# Reshaping a nanobody's interface with RimM

A tyrosine on a strand of the ribosome maturation factor RimM, from the Bacteroidota/Chlorobiota group, lay beneath the CDR3 loop of the starting nanobody. Around it were hydrophobic side chains, amides and charges of both signs.

Target sequence: MSNPSPSGFMSIGHIDRAHGLQGEVKVIWELPDPSVIHNQENLVVFLKNNRGDLYPLRVLSIRTENKRNSVLFFVTFDQIANRSQAEAIQHHRLFIDTHLYDDWTHSAPEKNNNYDGFTAFDENGKLIGTIVPTDTPSVQPLVQVATTKGSLLIPLVEPYLVEINTTEQTIQFSNVDNLLDL

Starting nanobody: EVQLVESGGGLVEAGGSLRLSCVASGLVSSIDIMAWFRQVPGQEREFVSHINVKSGSTYYADSVKGRFTISRDNAKNAMYLQMNELKPDDTAVYYCAAFIFRIDSSGQLDVDVFWGQGTQVTVSS

Predicted structure:
Amino acid sequence: MSNPSPSGFMSIGHIDRAHGLQGEVKVIWELPDPSVIHNQENLVVFLKNNRGDLYPLRVLSIRTENKRNSVLFFVTFDQIANRSQAEAIQHHRLFIDTHLYDDWTHSAPEKNNNYDGFTAFDENGKLIGTIVPTDTPSVQPLVQVATTKGSLLIPLVEPYLVEINTTEQTIQFSNVDNLLDL
Amino acid sequence: EVQLVESGGGLVEAGGSLRLSCVASGLVSSIDIMAWFRQVPGQEREFVSHINVKSGSTYYADSVKGRFTISRDNAKNAMYLQMNELKPDDTAVYYCAAFIFRIDSSGQLDVDVFWGQGTQVTVSS
């Protein structure tokens, strides 16, 4: 069973694993635009203890490593100073206050824009599929695309969103090969 | 093992000030972080501010930054929230919280959380 968001908080990602020797962890952000993280001075995130209580961790540093199609994020926190402590928080979800989450996501296109029936293409012009109604609740701007391999949820934000053409009823995406292979 | 007692709430006119206090007792030398949260009935609990007890570093939610100041008196094991330029939107029950971080015998992080019973702040127009 998935670990639901606490009341008044929203999940923004999770810790993959400890990295290196000095308390750094790899974080997988589940945000439409992870670059908002760098704009936050003195960010505090929340984790759950074994009893489900929220506790704060202050982000001390964020380091990135660029890959061809993605950016890796390595984070240090106050109170997490060595590898043993970093390993102790592996696989835990990170939460922020719902009001802050709403502020971070308000620059996205209006949710509930109806693109049902639009045709989706990749950056090379290859057909991905047809946009269909989503049955997955989300506050993030995304669309469900019916592909030959099944349904795919694609965020309507950079780097995935390249162009929406309402006249042709098409949407062009990039970086979708990683989503299709998942 | 940690008891927290808030005080200093009350009724105040918009633009006014209040100072909340939270006195900790019990296993106080182990406290790593103390924080203020607030809750309006029917709404979700909201983070307000915290202080790292050992480093003195502070953090504030955007909604209160510049108006509220958290501080600590180590000798009294007390934490304070000075609330200035109060607005009706600041009306809530304010809760003190304390956090103790430790690695348990299995090598996992275990964070104990303790809450006070809350103090009402009401800001009238």

All structures and outcomes here were computed, and no affinity was measured. Residues are numbered sequentially along each chain, without an antibody numbering scheme. Every replacement was made in the nanobody, on the best design so far, called the template.

## Design 1: F101I/V111I

In CDR3, F101 rested against the target's Y55, L57 and Q79. V111 also touched Y55, and its backbone hydrogen-bonded to the target's N49 and R51. The modelled interaction got much weaker, with no reliable pose. Isoleucine lacks phenylalanine's flat ring and is bulkier than valine, so either replacement may have spoiled the fit around Y55.

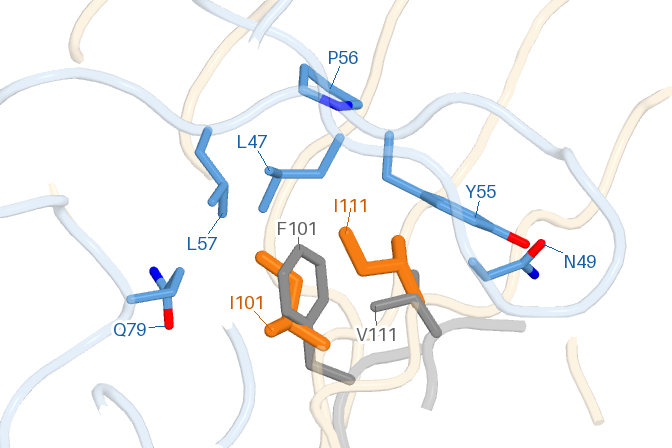
V111I and F101I near the target's N49, Y55, L57 and Q79, with old side chains gray, new ones orange and target residues blue. These views use one predicted model apiece and draw its polar contacts as dashes; only those that persist from model to model count as bonds in the text.

## Design 2: Y59E/V111I

Y59 in CDR2 lay against the target's N42, L43 and V44 and hydrogen-bonded to the N42 backbone, while V111 sat on the target's Y55. This pair was predicted to weaken binding sharply, and the complex could not be modelled with confidence. A carboxylate probably suits that partly hydrophobic patch poorly, although V111I could also be responsible.

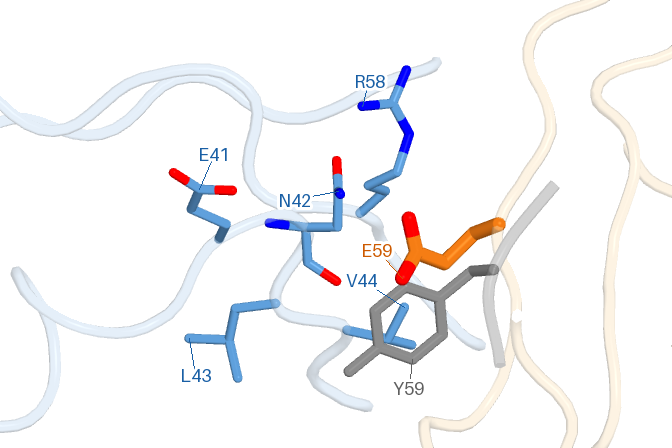
Y59E beside the target's N42, L43 and V44.

## Design 3: S57N/V113F

S57 in CDR2 only grazed the target's R58, and V113 in CDR3 leaned on the target's D53. The design scored far below the template and had no dependable pose. Both new side chains are larger, so crowding is plausible at either site.

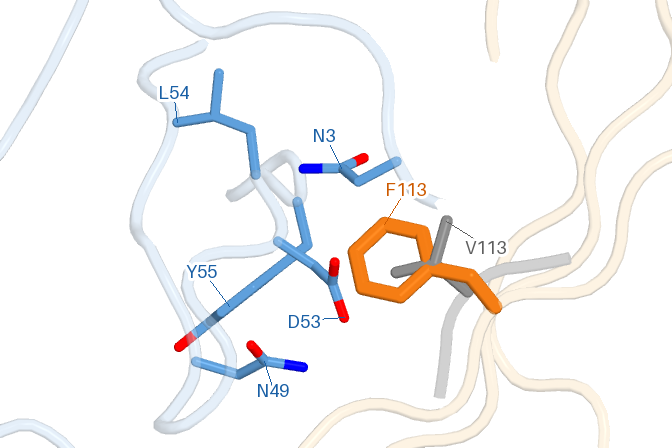
V113F near the target's D53, L54 and Y55.

## Design 4: Y59Q/F99I

These replacements removed the ring of Y59, which covered the target's N42 to V44, and that of F99 in CDR3, which met the target's Y55 and P56. The result was expected to be a much weaker binder, and its placement was uncertain. Aromatic faces pack well against tyrosine, proline and aliphatic groups, and glutamine or isoleucine may not supply enough surface.

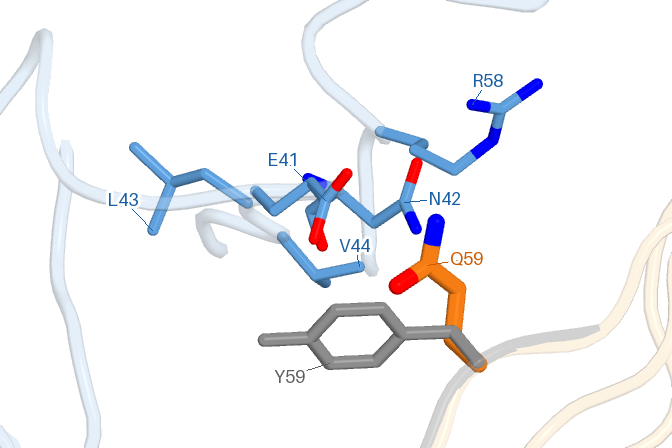
Y59Q near the target's N42, L43 and V44, with the variant laid onto the earlier design's pose.

## Design 5: Q108I

Q108 in CDR3 made only slight contact with the target's A88. With isoleucine there, predicted binding was essentially unchanged, and the starting nanobody remained the template. I108 also just brushed A88, suggesting that its hydrophobic side chain found little to bury against.

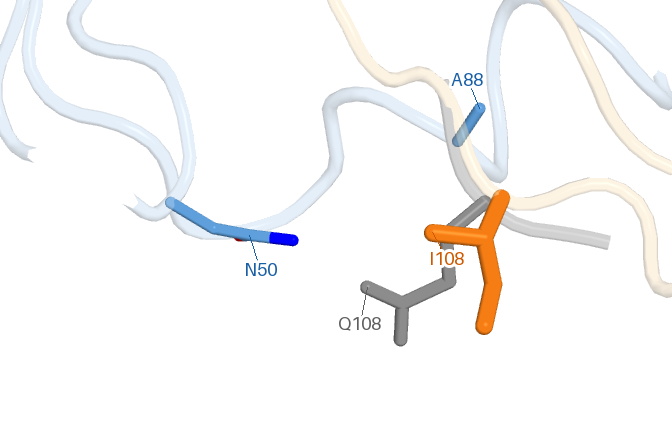
Q108I near the target's N50 and A88.

## Design 6: F99H/L109I

F99 lay on the target's Y55 and P56, and L109 in CDR3 reached the target's Y55, A88 and I89. Changing both was expected to reduce affinity greatly, and no convincing pose emerged. Histidine is smaller and more polar than phenylalanine, while isoleucine branches closer to the backbone than leucine. Either difference could have disturbed the packing.

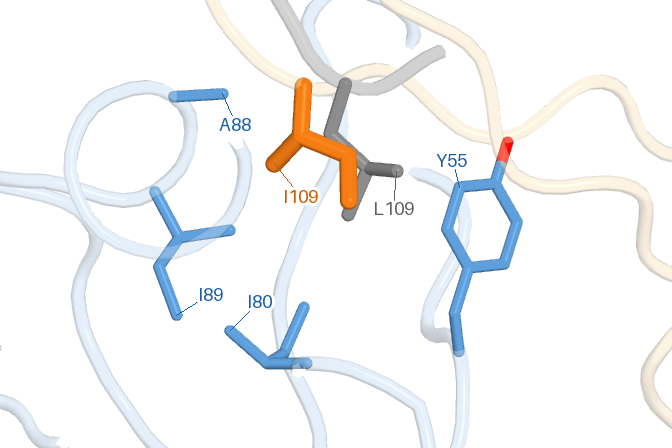
L109I among the target's Y55, I80, A88 and I89.

## Design 7: I33E

I33 in CDR1 made hydrophobic contact with the target's P56. With glutamate in its place, the modelled interaction got stronger, and this design became the template.

E33 hydrogen-bonded to the target's Q79, which may have outweighed the repulsion from the target's nearby D78. Contacts also shifted elsewhere. The nanobody's F37 met the target's F9, and its E46 hydrogen-bonded to the target's H99 while approaching the like-charged D97. Y59 lost its hydrogen bond, and L109 drew away from the target's Y55 and A88. The gain may therefore not have been purely local.

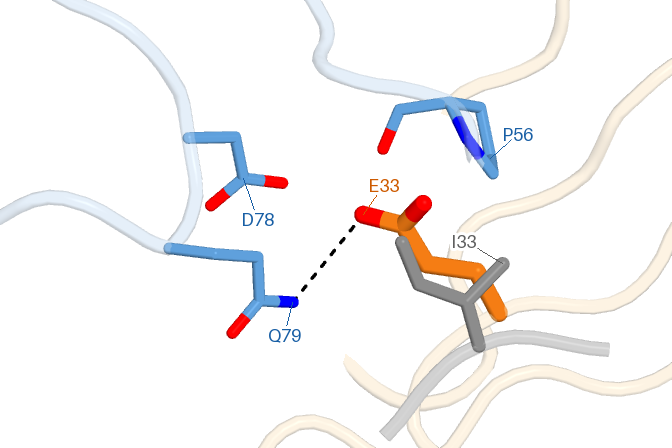
I33E near the target's P56, D78 and Q79.

## Design 8: F101N/L109I

F101 still sat against the target's Y55, L57 and Q79, whereas L109 now only skimmed the target's I80, A88 and I89. A far weaker binder was predicted, with no trustworthy pose. Trading a well-packed ring for a small polar amide seems the likelier cause, but L109I was never tested alone.

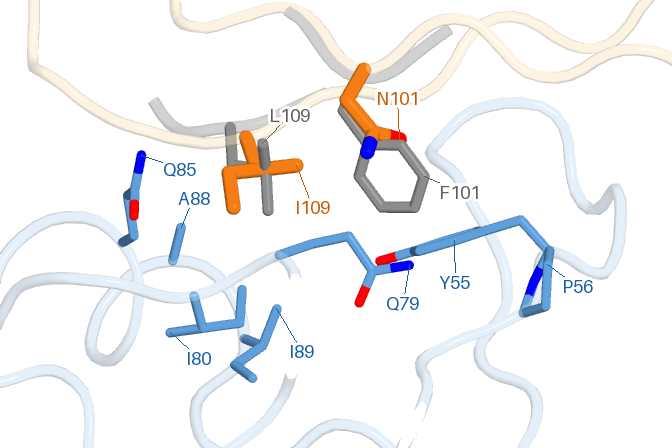
L109I and F101N near the target's Y55, Q79, I80, A88 and I89.

## Design 9: S55T/S106G

Neither S55 in CDR2 nor S106 in CDR3 had a lasting contact with the target. The design scored above the template, and both replacements were carried forward. T55 and G106 had no lasting contacts either, so the interface does not explain the gain. An effect on loop shape is possible.

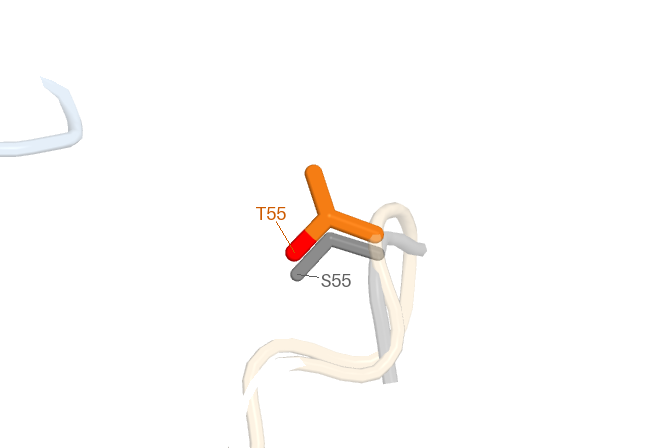
S55T, with no target residue close enough to be drawn.

## Design 10: V53L/Q108G

V53 in CDR2 had no consistent partner on the target, and Q108 lightly touched the target's A88. Together, the replacements were expected to enhance affinity, and both joined the template.

L53 still made no steady contact, while G108 brushed the target's S84, Q85 and A88. L109 settled against the target's Q85, and the backbone of G107 lost a hydrogen bond to the target's S84. Glycine's flexibility may have let the loop sit better on this helix, though L53 could have helped indirectly.

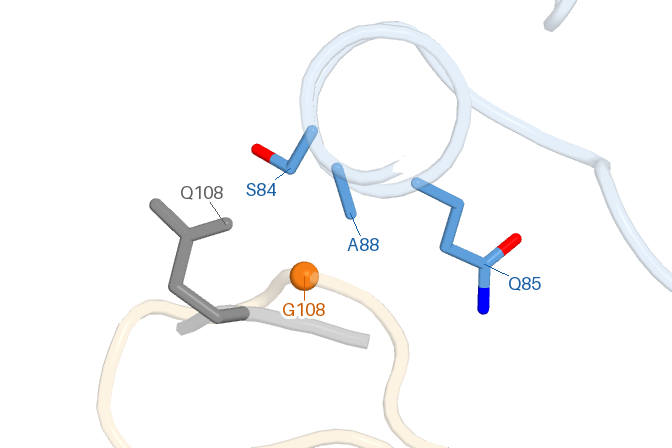
Q108G beside the target's S84, Q85 and A88.

## Design 11: N52S/G108Q

N52 in CDR2 hydrogen-bonded to the target's D78, and G108 lay lightly along the target's S84, Q85 and A88. Shortening the first and restoring glutamine at the second was predicted to weaken binding greatly. S52 hardly reached D78, Q108 grazed only A88, and L109 left the target's Q85. Serine was probably too short to keep the hydrogen bond, but the reversal at 108 may share the blame.

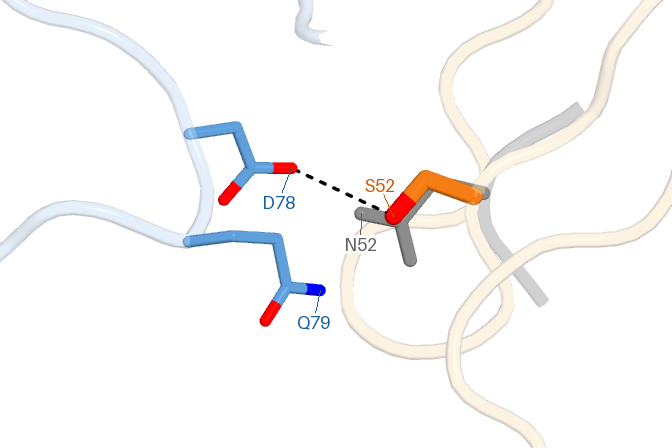
N52S near the target's D78 and Q79.

## Design 12: E33D/L109V

E33 hydrogen-bonded to the target's Q79 while lying near D78, and L109 rested on the target's Q85. With both shortened, the modelled interaction got weaker. V109 kept the Q85 contact and added the target's A88, whereas D33 lost the hydrogen bond and stayed near D78. Aspartate seems to have kept the repulsion without the compensation, although valine's effect was not isolated.

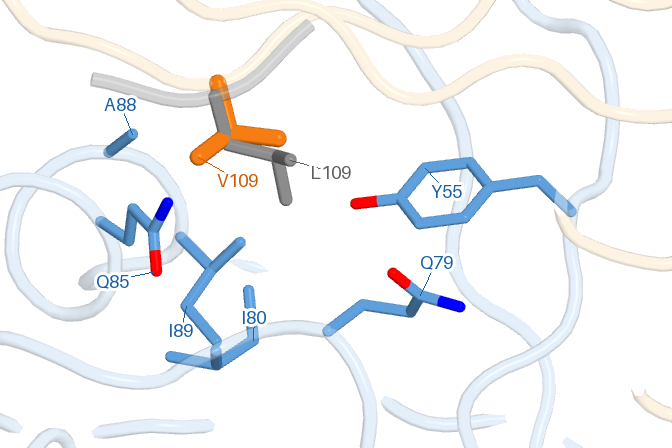
L109V near the target's Q85, A88 and I89.

## Design 13: G107T

G107 in CDR3 made glancing contact with the target's N82, S84 and Q85. The threonine design scored about level with the template and was not adopted. T107 brushed the target's S84 and A88, and L109 lost its contact with Q85, which suggests that this contact was not essential.

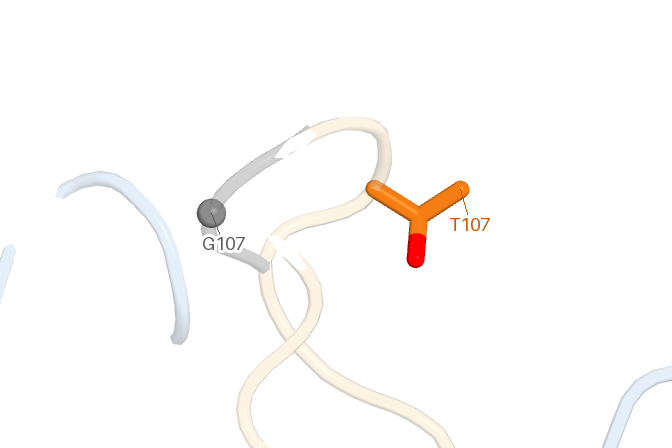
G107T, with the old binder laid onto the new pose and no target residue close enough to be drawn.

## Design 14: L53V/F101L

L53 had no steady target contact, while F101 lay against the target's Y55, L57 and Q79. Expected affinity fell steeply, and the model could not place the nanobody reliably. Valine at 53 had been compatible with a defined pose earlier, which points toward F101L. As with isoleucine and asparagine, the missing ring may have been the problem.

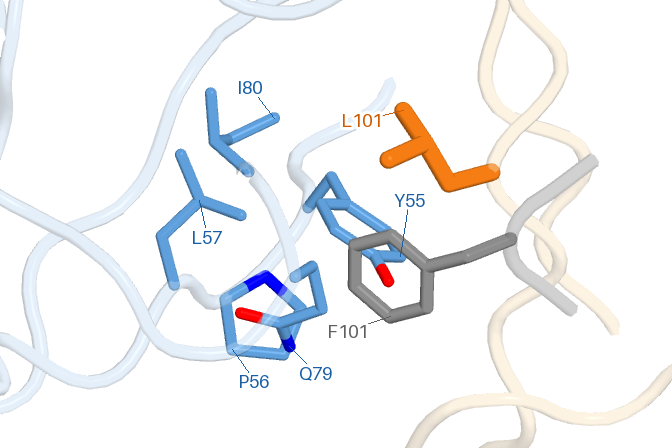
F101L among the target's Y55, P56, L57 and Q79.

## Design 15: E33A

This replacement removed the carboxylate that hydrogen-bonded to the target's Q79 and sat close to D78. The design scored far below the template. A33 had no stable contact, and the nanobody's H50 lost the target's V44, although its I103 gained the target's Q85. Relieving the repulsion apparently could not make up for a side chain that offered neither glutamate's hydrogen bond nor isoleucine's packing.

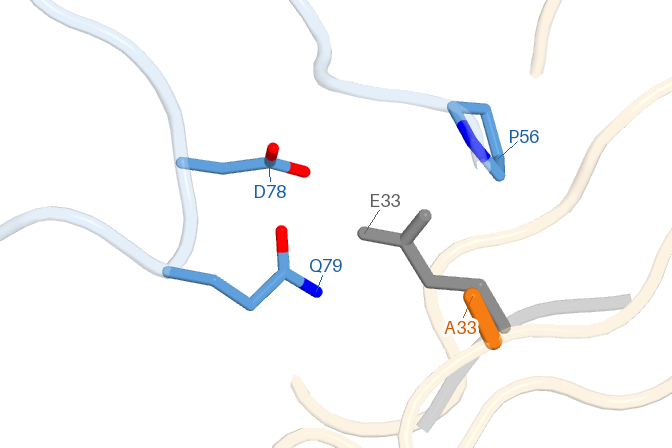
E33A near the target's P56, D78 and Q79.

## Design 16: L109N/D110T

L109 lay against the target's Q85, and D110 in CDR3 formed a salt bridge with the target's R51. The variant was expected to be a far weaker binder, and its pose was unresolved. Threonine cannot pair its own charge with arginine, since it is neutral, and asparagine gives up leucine's hydrophobic surface. Either loss may have mattered.

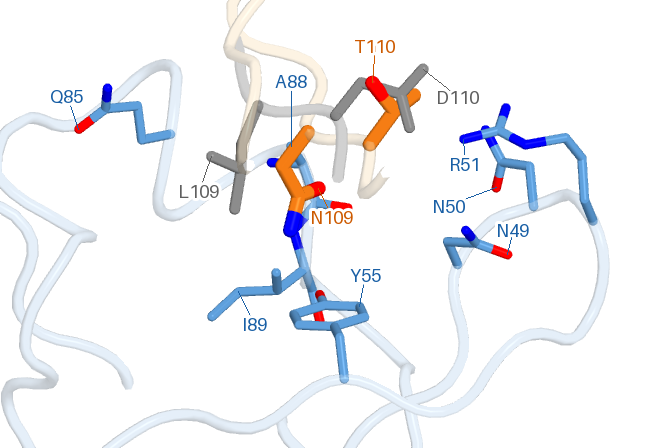
L109N and D110T near the target's R51, Y55 and Q85, with the variant laid onto the earlier design's pose.

## What the predictions favor

Design 10 was the best overall, carrying I33E/V53L/S55T/S106G/Q108G. It scored far above the starting nanobody, with a confidently modelled interface.

Final nanobody: EVQLVESGGGLVEAGGSLRLSCVASGLVSSIDEMAWFRQVPGQEREFVSHINLKTGSTYYADSVKGRFTISRDNAKNAMYLQMNELKPDDTAVYYCAAFIFRIDSGGGLDVDVFWGQGTQVTVSS

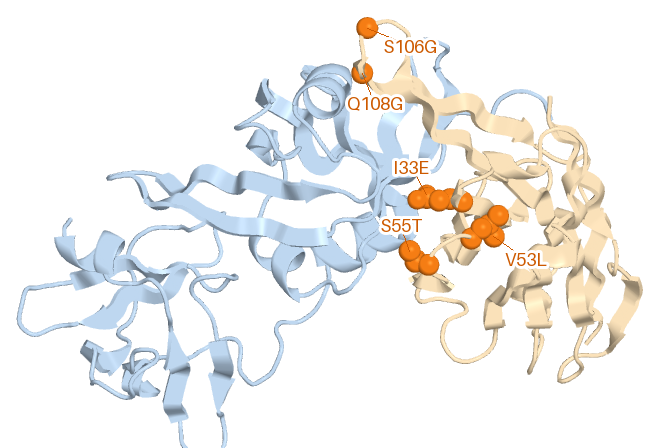
The final complex, with the target pale blue, the nanobody pale orange and side chains that differ from the start as orange spheres.

The predictions favor aromatic rings at nanobody positions 99 and 101 over the target's Y55, P56 and L57, and at 59 against its N42 to V44. Valine at 111 suits the space beside the target's Y55, where its backbone can bond to N49 and R51. Aspartates at 110 and 112 complement the target's R51, and framework F37 and F47 cover its F46. This support comes from paired replacements or from modelled contacts alone, so individual contributions remain uncertain.

Near the target's D78 and Q79, the models favor polar side chains with enough reach: asparagine at 52 and glutamate at 33, the position with the most direct evidence. The CDR3 stretch from 106 to 108 did well with glycines, while threonine at 107 or isoleucine at 108 brought no predicted benefit.

The changes to avoid, on these predictions, are replacing the central aromatics, shortening residue 33 or 52, and removing the charge at 110. Added bulk at 57, 111 or 113 also calls for caution.